Target: YokE-like PH domain-containing protein from Candidatus Bathyarchaeota archaeon, possibly a single domain of it.

Target sequence: MEENEMKETLQEIYIIAKDKNLKIRFFFKGVRYILCINGLIRARDKNFNIVPWSLAFGSKTPYSVLQTISIEKIEVENKDGDIMIFEKLDELISWLKKIRYEK

Starting nanobody, numbered sequentially along the chain: QVQLVESGGGLVQPGGSLRLSCAASGIIFRVALMGWYRQAPGKQRELVARSINGYPTEYADSVKGRFTISRDNDKSTVYLQMNSLKPEDTAVYYCNILALGPGGFELEDSWGQGTQVTVSS

Predicted starting complex, target first:
């Protein structure tokens, strides 16, 4: 996915997550840190403790992290605490577009 | 740095039309959440129309069928076409854009300065 397309994709994900009050967690293959979207983007460890972004992902932007590090799974938690799991970014995007038509 | 430039307000007779424009810079425009809000004297600011590319447009019930939000991605401009204007549409209209800030870590709201729309005979 090209850099500009990834930037638009992340913005779309983030806007829908804010609108639907969703928390999103990206787990990566071979990486012990998690990219989390909850009001803003932060890095967390596997116990969900906030860690400095530079410790987790160095100088990478959130766009570069999603573009260059293989996703293991994606968790989406709604306002009621229900968790859905996706394996790929395309699956998450398709689902987010689907729920925009629901109340 | 996000900048919003609003235009198109004015005085119009009942039944008339106006087109508001909001030109934006410094954001990822194509998938930004864009909207128009209005505030009449003594009232709270209320949503008029809100749009994100590829998603259903939201309209306040009081303007459905009369107002249309649209965008021109090449000009980074969002529009509000207001037809069949009524005295109760009199308000200051504000452009709002929600987009990722620089670096990509958080969403930022940006607001225009407002443009007056007055509907009176």
């Amino acid at each position: 996915m090209e850099e500009n397309e990834m930037k638009e994709t992340l913005q779309e994900i983030y806007i829908i997550a804010k609108d639907k009050n969703l928390k999103i967690r990206f787990f990566f293959k071979g990486v012990r840190y998690i990219l989390c979207i909850n009001g803003l983007i932060r890095a967390r460890d596997k116990n969900f403790n906030i860690v400095p972004w530079s410790l987790a992902f160095g100088s990478k932007t959130p766009y570069s992290v999603l573009q260059t590090i293989s996703i293991e799974k994606i968790e989406v938690e709604n306002k009621d605490g229900d968790i859905m799991i996706f394996e790929k970014l395309d699956e998450l995007i398709s689902w987010l577009k689907k729920i925009r038509y629901e109340k | 740095q996000v900048q919003l430039v609003e235009s198109g307000g004015g005085l119009v007779q009942p039944g008339g039309s106006l087109r508001l424009s909001c030109a934006a810079s410094g954001i990822i425009f194509r998938v930004a959440l864009m909207g128009w809000y209005r505030q009449a004297p003594g009232k709270q600011r209320e949503l008029v129309a809100r749009s994100i590319n590829g998603y259903p447009t939201e309209y306040a019930d009081s303007v459905k069928g009369r107002f249309t939000i649209s965008r021109d991605n090449d000009k980074s401009t969002v529009y509000l076409q207001m037809n069949s204007l009524k005295p109760e549409d009199t308000a200051v209209y504000y452009c709002n854009i929600l987009a990722l800030g620089p670096g990509g870590f958080e969403l930022e709201d940006s607001w225009g300065q407002g443009t007056q729309v007055t509907v009176s005979s």

All structures here are modeled, so every effect on binding is a prediction rather than a measurement.

## Variant 1

Which way does binding move with tyrosine in place of the nanobody's Arg30 and lysine in place of its Leu33?

Result: Downward; predicted binding deteriorates sharply. In CDR1, Arg30 forms a salt bridge with target Glu8, and Leu33 packs against target Ile15. The variant has no reliable pose. Losing the charge pair or putting charge beside a hydrophobic residue could be responsible.

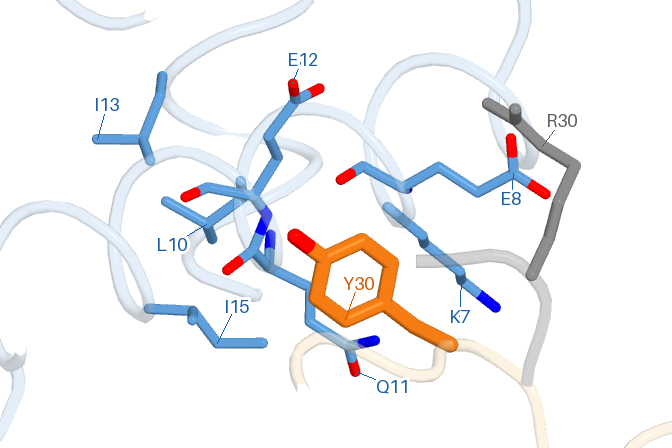
Tyrosine in place of Arg30, overlaid on the earlier pose near target Glu8, Gln11 and Glu12, with the old side chain gray, the new orange and the target blue. Each close-up shows one of several predicted models, with close polar atoms joined by dashes; only those that persist from model to model count as bonds in the text.

## Variant 2

Does leucine in place of Ala99 qualify as an improvement?

Result: It doesn't; predicted binding drops steeply. Ala99, in CDR3, only grazes target Gln11. The variant cannot be placed confidently, perhaps because leucine crowds the loop.

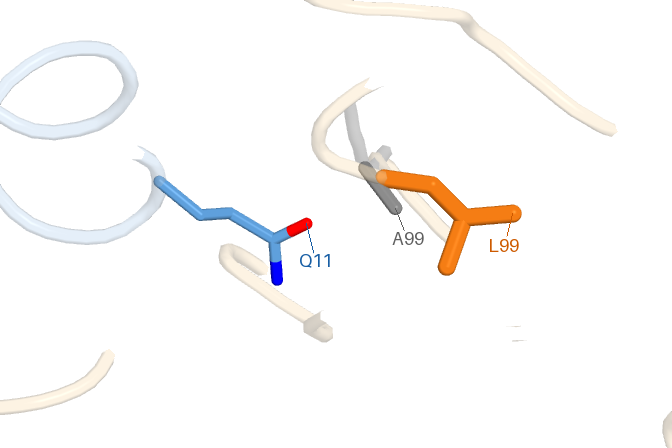
Leucine in place of Ala99, overlaid on the earlier pose beside target Gln11.

## Variant 3

What is the expected effect of tyrosine in place of Leu107?

Result: It is expected to diminish binding greatly. Leu107 of CDR3 rests against Tyr14, Ile15 and Lys18 on a target helix. No dependable pose emerges, suggesting that this patch suits leucine's shape better than a broad ring.

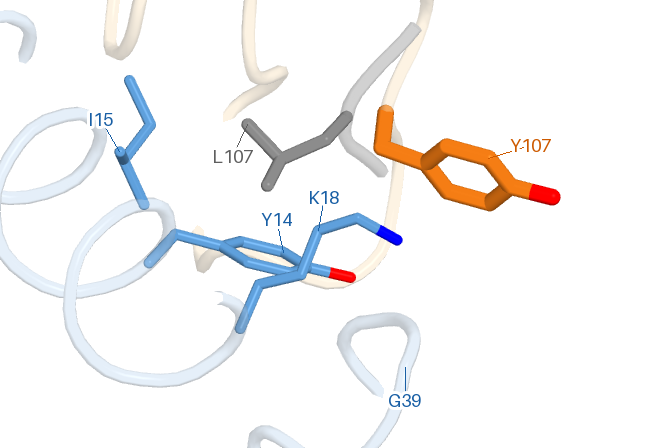
Tyrosine in place of Leu107, overlaid on the earlier pose near target Tyr14, Ile15 and Lys18.

## Variant 4

Is binding gained or reduced with histidine in place of Gly54, alanine in place of Gly104 and proline in place of Glu106?

Result: Much reduced, in the prediction. Gly54 of CDR2 has no steady contact, while Gly104 and Glu106 of CDR3 only brush the target. The variant's pose is uncertain. Restricting the loops' backbones may hurt, but no single mutation can be blamed.

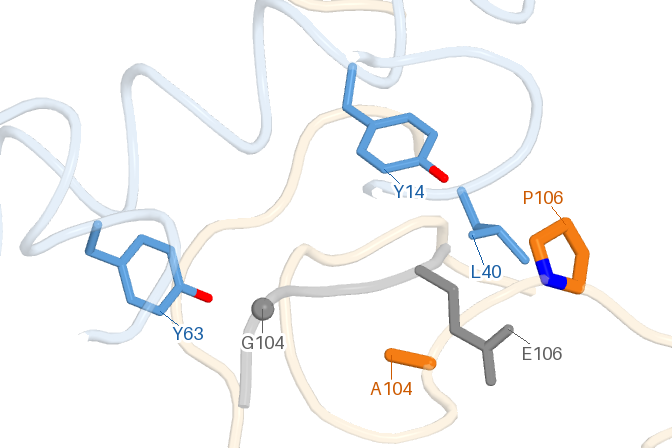
Alanine in place of Gly104 and proline in place of Glu106, overlaid on the earlier pose near target Tyr14, Leu40 and Tyr63.

## Variant 5

Which way does binding move with asparagine in place of Gly104 and valine in place of Leu107?

Result: Downward; modeled binding deteriorates badly. There is no trustworthy pose. Valine may be too short to cover target Tyr14, Ile15 and Lys18, though asparagine could also contribute.

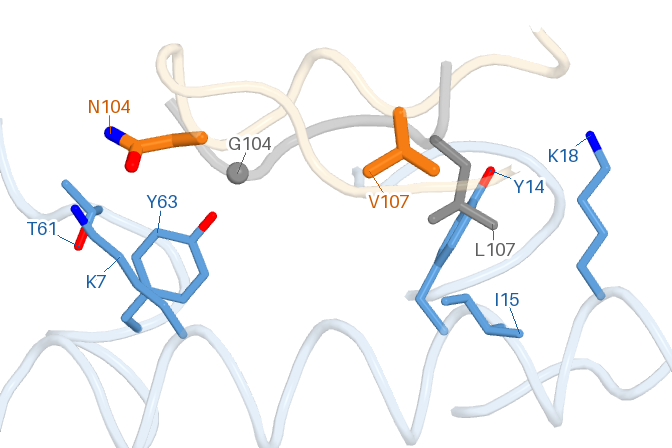
Asparagine in place of Gly104 and valine in place of Leu107, with target Lys7, Tyr14, Ile15, Lys18 and Tyr63.

## Variant 6

Does lysine in place of Glu106 qualify as an improvement?

Result: It doesn't; computed binding falls a long way. Glu106 lies lightly against target Tyr14 and Leu40, and the variant finds no convincing pose. Such faint contacts do not explain the cost of reversing this charge.

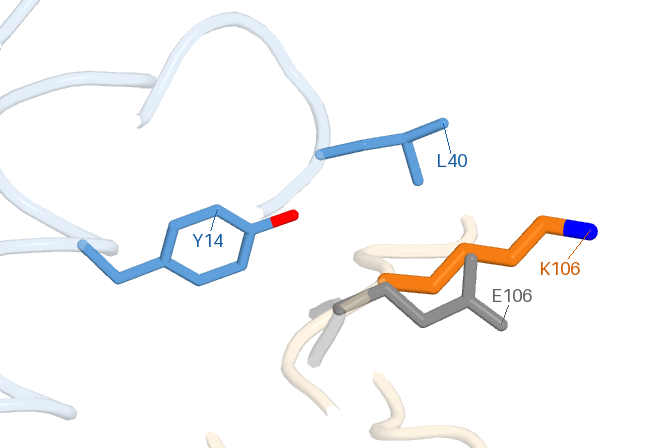
Lysine in place of Glu106, with target Tyr14 and Leu40.

## Variant 7

What is the expected effect of tryptophan in place of Gly54 and tyrosine in place of Gly104?

Result: They are expected to enhance binding. Where the glycines offered little, Trp54 packs against target Ile16 and Arg100, while Tyr104 meets target Lys7, Thr61, Pro62 and Tyr63 and hydrogen-bonds to Lys7. The new rings plausibly bury enough surface to outweigh two losses: Leu33's contact with target Ile15 and Arg50's salt bridge with target Asp19. This becomes the working design.

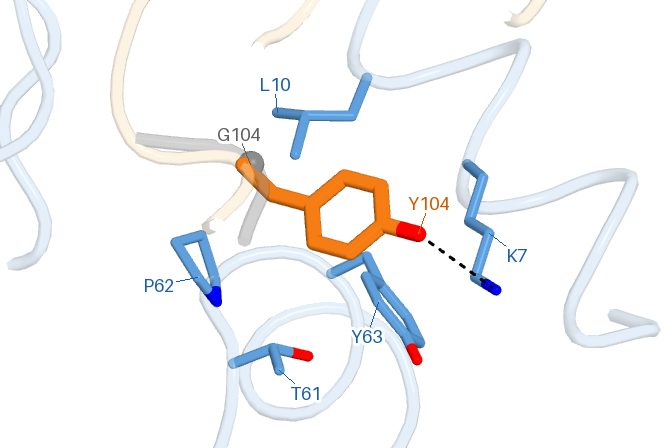
Tyrosine in place of Gly104, with target Lys7, Leu10, Thr61, Pro62 and Tyr63.

## Variant 8

Is binding gained or reduced with histidine in place of Arg30?

Result: Reduced, the model predicts. The salt bridge to target Glu8 gives way to a hydrogen bond and packing, and Val31 loses contact with target Glu12. In this setting, mostly neutral histidine seems a poorer partner for the glutamate. Arg30 stays.

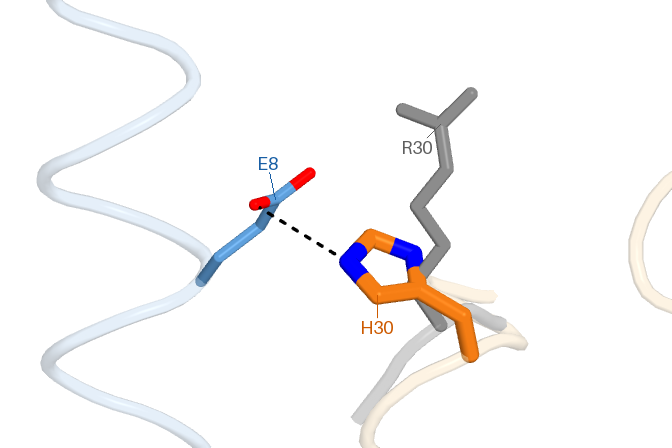
Histidine in place of Arg30, with target Glu8.

## Variant 9

Which way does binding move with isoleucine in place of both Leu100 and Leu107, and tyrosine in place of Gly103?

Result: Downward; predicted binding deteriorates severely. Leu100 sits against target Leu10, Gln11 and Tyr14, Leu107 lies further along that helix, and Gly103 skims target Pro62. No reliable pose remains. Either isoleucine's branching near the backbone or tyrosine's bulk might disturb CDR3.

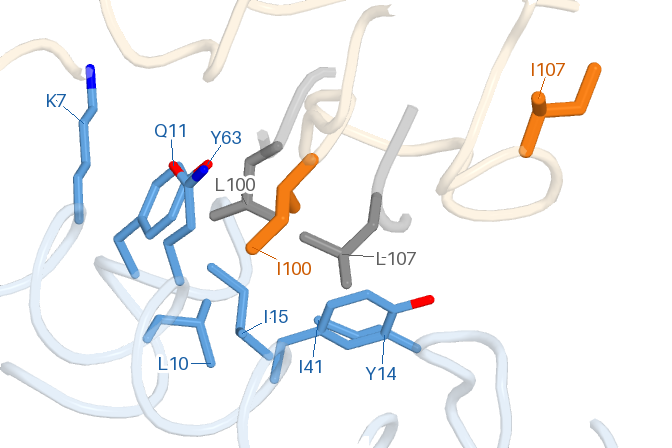
Isoleucine in place of Leu100 and Leu107, with target Leu10, Gln11, Tyr14 and Ile15.

## Variant 10

Does the combination of histidine in place of Arg30, methionine in place of Ile52 and lysine in place of Tyr55 qualify as an improvement?

Result: It qualifies; predicted binding goes up. Lys55 trades tyrosine's packing on target Arg100 for a salt bridge with target Asp19, and position 52 shifts from target Ile15 to Asp19. His30 gives up the salt bridge but packs against target Glu8 and Glu12, with a hydrogen bond to Glu12 and a backbone one to Gln11. Val31 loses its own bond to Gln11, while Trp54 adds contact with target Tyr101 and a hydrogen bond to Arg100's backbone.

Since histidine alone was unfavorable, the CDR2 mutations probably compensate for it or help it sit differently. All three enter the working design.

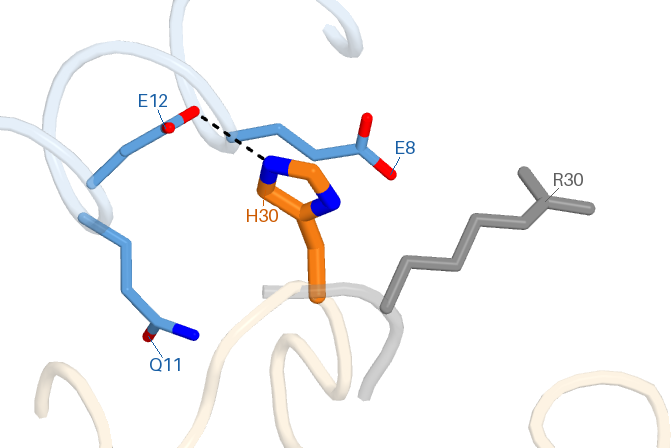
Histidine in place of Arg30, with target Glu8, Gln11 and Glu12.

## Variant 11

What is the expected effect of tyrosine in place of Lys55 and glycine in place of Tyr104?

Result: These reversions are expected to diminish binding substantially. Tyr55 packs against the target and hydrogen-bonds to its Asp19, but cannot form a salt bridge. Gly104 loses the bond to target Lys7 and nearly all the ring's packing. Both losses may matter.

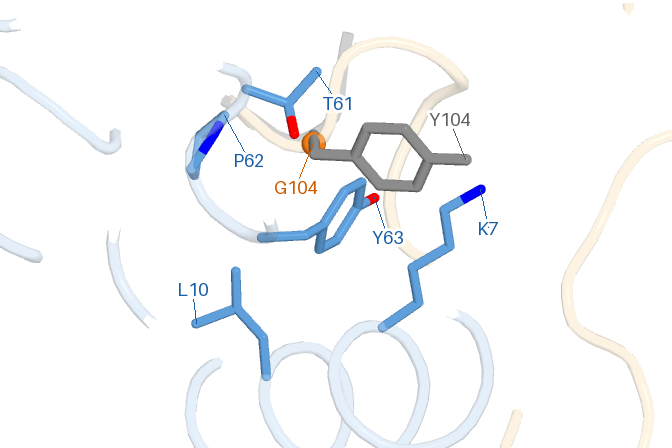
Glycine in place of Tyr104, with target Lys7, Thr61, Pro62 and Tyr63.

## Variant 12

Is binding gained or reduced with tyrosine in place of Glu108?

Result: Heavily reduced, by prediction. Neither residue at this CDR3 position steadily touches the target. Elsewhere, His30 swaps its hydrogen bonds to target Gln11 and Glu12 for one to Glu8, and Met52 leaves target Asp19. The effect appears indirect, possibly through loop shape.

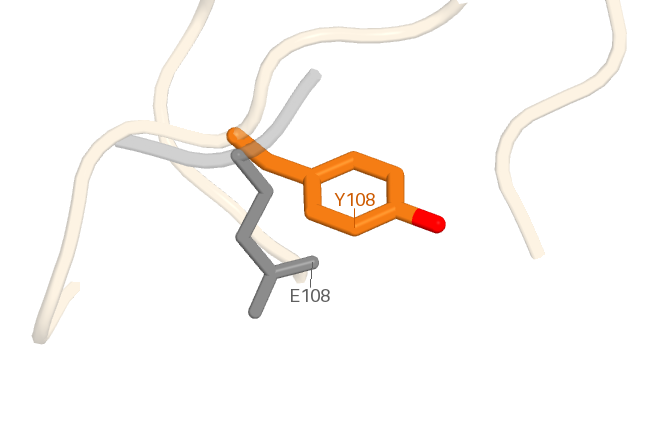
Tyrosine in place of Glu108, with no target residue near enough to draw.

## Variant 13

Which way does binding move with lysine in place of Asn53?

Result: Downward; computed binding deteriorates considerably. Asn53 of CDR2 has no steady contact, whereas lysine forms a salt bridge with target Glu8. However, His30 loses its packing on Glu8 and its hydrogen bond to target Glu12, so lysine may be competing for the same acidic patch.

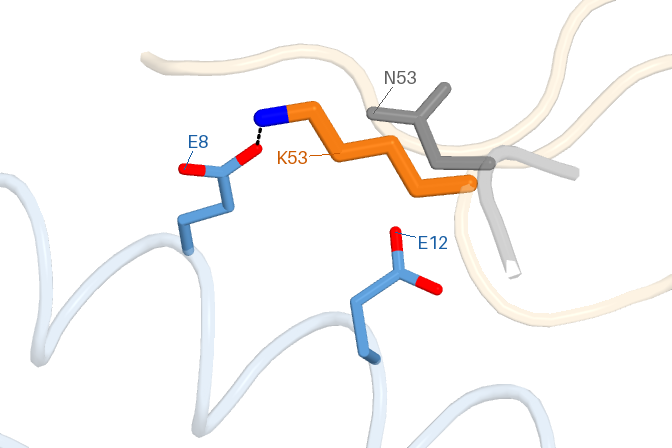
Lysine in place of Asn53 near target Glu8 and Glu12, with the old binder overlaid on the new pose.

## Variant 14

Does isoleucine in place of Leu33 qualify as an improvement?

Result: It qualifies; modeled binding goes up. Both side chains only graze target Ile15, so the contacts leave the gain unexplained. Ile33 joins the working design.

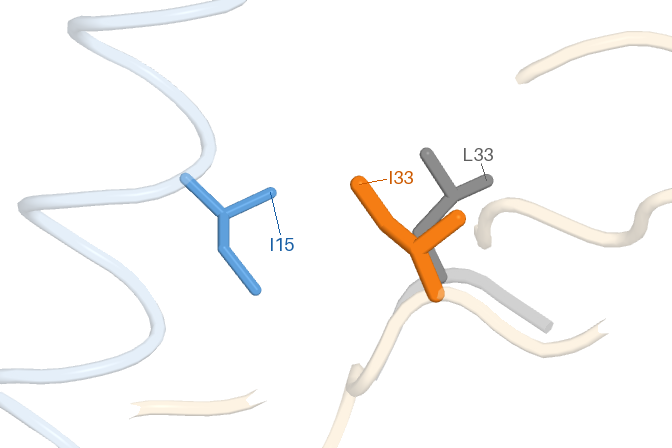
Isoleucine in place of Leu33, with target Ile15.

## Variant 15

What is the expected effect of arginine in place of both His30 and Trp54, and glycine in place of Tyr104?

Result: They are expected to diminish binding drastically. The pose becomes uncertain. Both added aromatic anchors are gone, including Trp54's coverage of target Ile15, Ile16, Arg100 and Tyr101, and Arg54 might also repel target Arg100. The three effects cannot be separated.

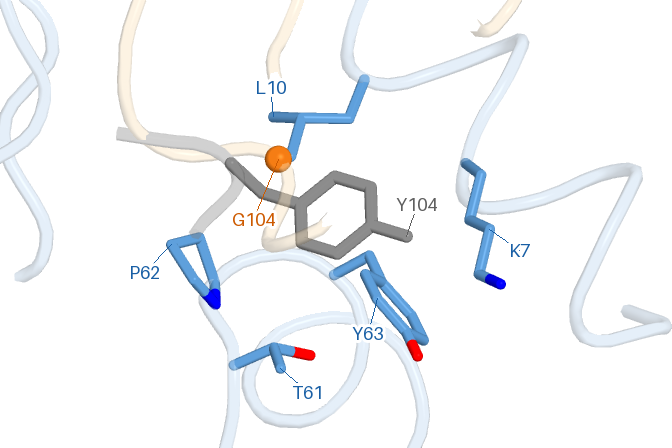
Glycine in place of Tyr104, overlaid on the earlier pose near target Lys7, Thr61, Pro62 and Tyr63.

## Variant 16

Is binding gained or reduced with isoleucine in place of Phe105?

Result: Greatly reduced, as modeled. Phe105 of CDR3 nestles against target Ile41, Trp53 and Pro62, and its backbone hydrogen-bonds to that of Ile41. The variant has no dependable pose, suggesting this hydrophobic site needs the ring's size or flatness.

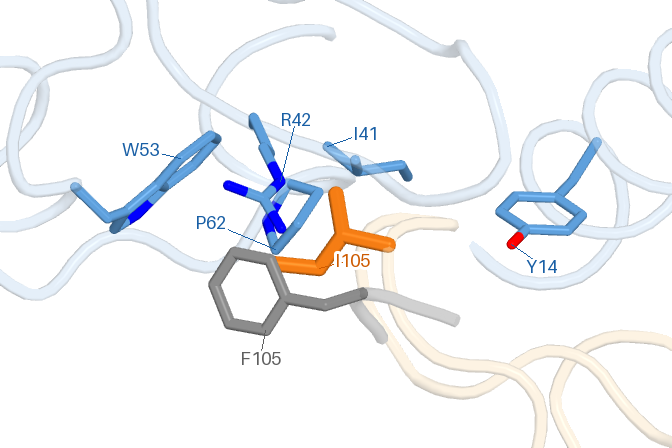
Isoleucine in place of Phe105, overlaid on the earlier pose near target Ile41, Trp53 and Pro62.

## Variant 17

Which way does binding move with isoleucine in place of Leu100, asparagine in place of Gly103 and phenylalanine in place of Tyr104?

Result: Downward; predicted binding deteriorates sharply. Positions 100 and 103 keep their contacts. Phe104 loses the hydrogen bond to target Lys7 and contact with Thr61, though it gains packing on target Leu10 and a backbone hydrogen bond to Tyr14. His30 also loses its bond to target Glu12. The missing tyrosine hydroxyl is one possible cause, but is not tested alone.

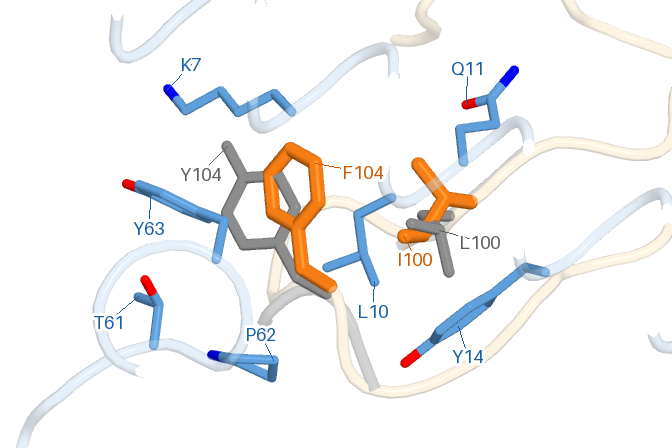
Phenylalanine in place of Tyr104 and isoleucine in place of Leu100, with target Lys7, Gln11, Tyr14, Pro62 and Tyr63.

## What the target wants

The best design is variant 14, carrying His30, Ile33, Met52, Trp54, Lys55 and Tyr104. It has a confidently modeled interface and is predicted to bind far better than the start.

Final sequence: QVQLVESGGGLVQPGGSLRLSCAASGIIFHVAIMGWYRQAPGKQRELVARSMNWKPTEYADSVKGRFTISRDNDKSTVYLQMNSLKPEDTAVYYCNILALGPGYFELEDSWGQGTQVTVSS

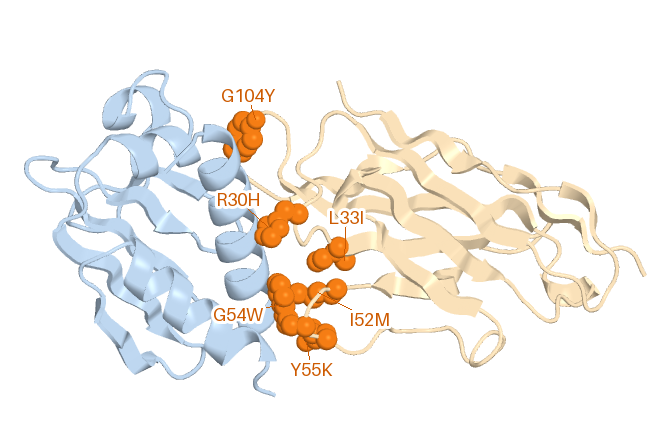
The final complex, with the target pale blue, the nanobody pale orange and the changed side chains as orange spheres.

The predictions favor hydrophobic coverage of the target helix from Lys7 to Lys18, supplied by the nanobody's Ile28, Leu100 and Leu107, with isoleucine preferred nearby at 33. They favor aromatic anchors around it: Trp54 against target Ile16 and Arg100, Tyr104 by target Lys7 and Tyr63, and Phe105 against target Ile41 and Trp53. For the target's acidic residues, they favor Lys55 and Met52 at Asp19 together with His30 at Glu8 and Glu12.

They disfavor stripping away those rings, replacing the CDR3 leucines, enlarging Ala99 or adding lysine at 53. Glu106 and Glu108 are also best kept, despite touching the target little or not at all.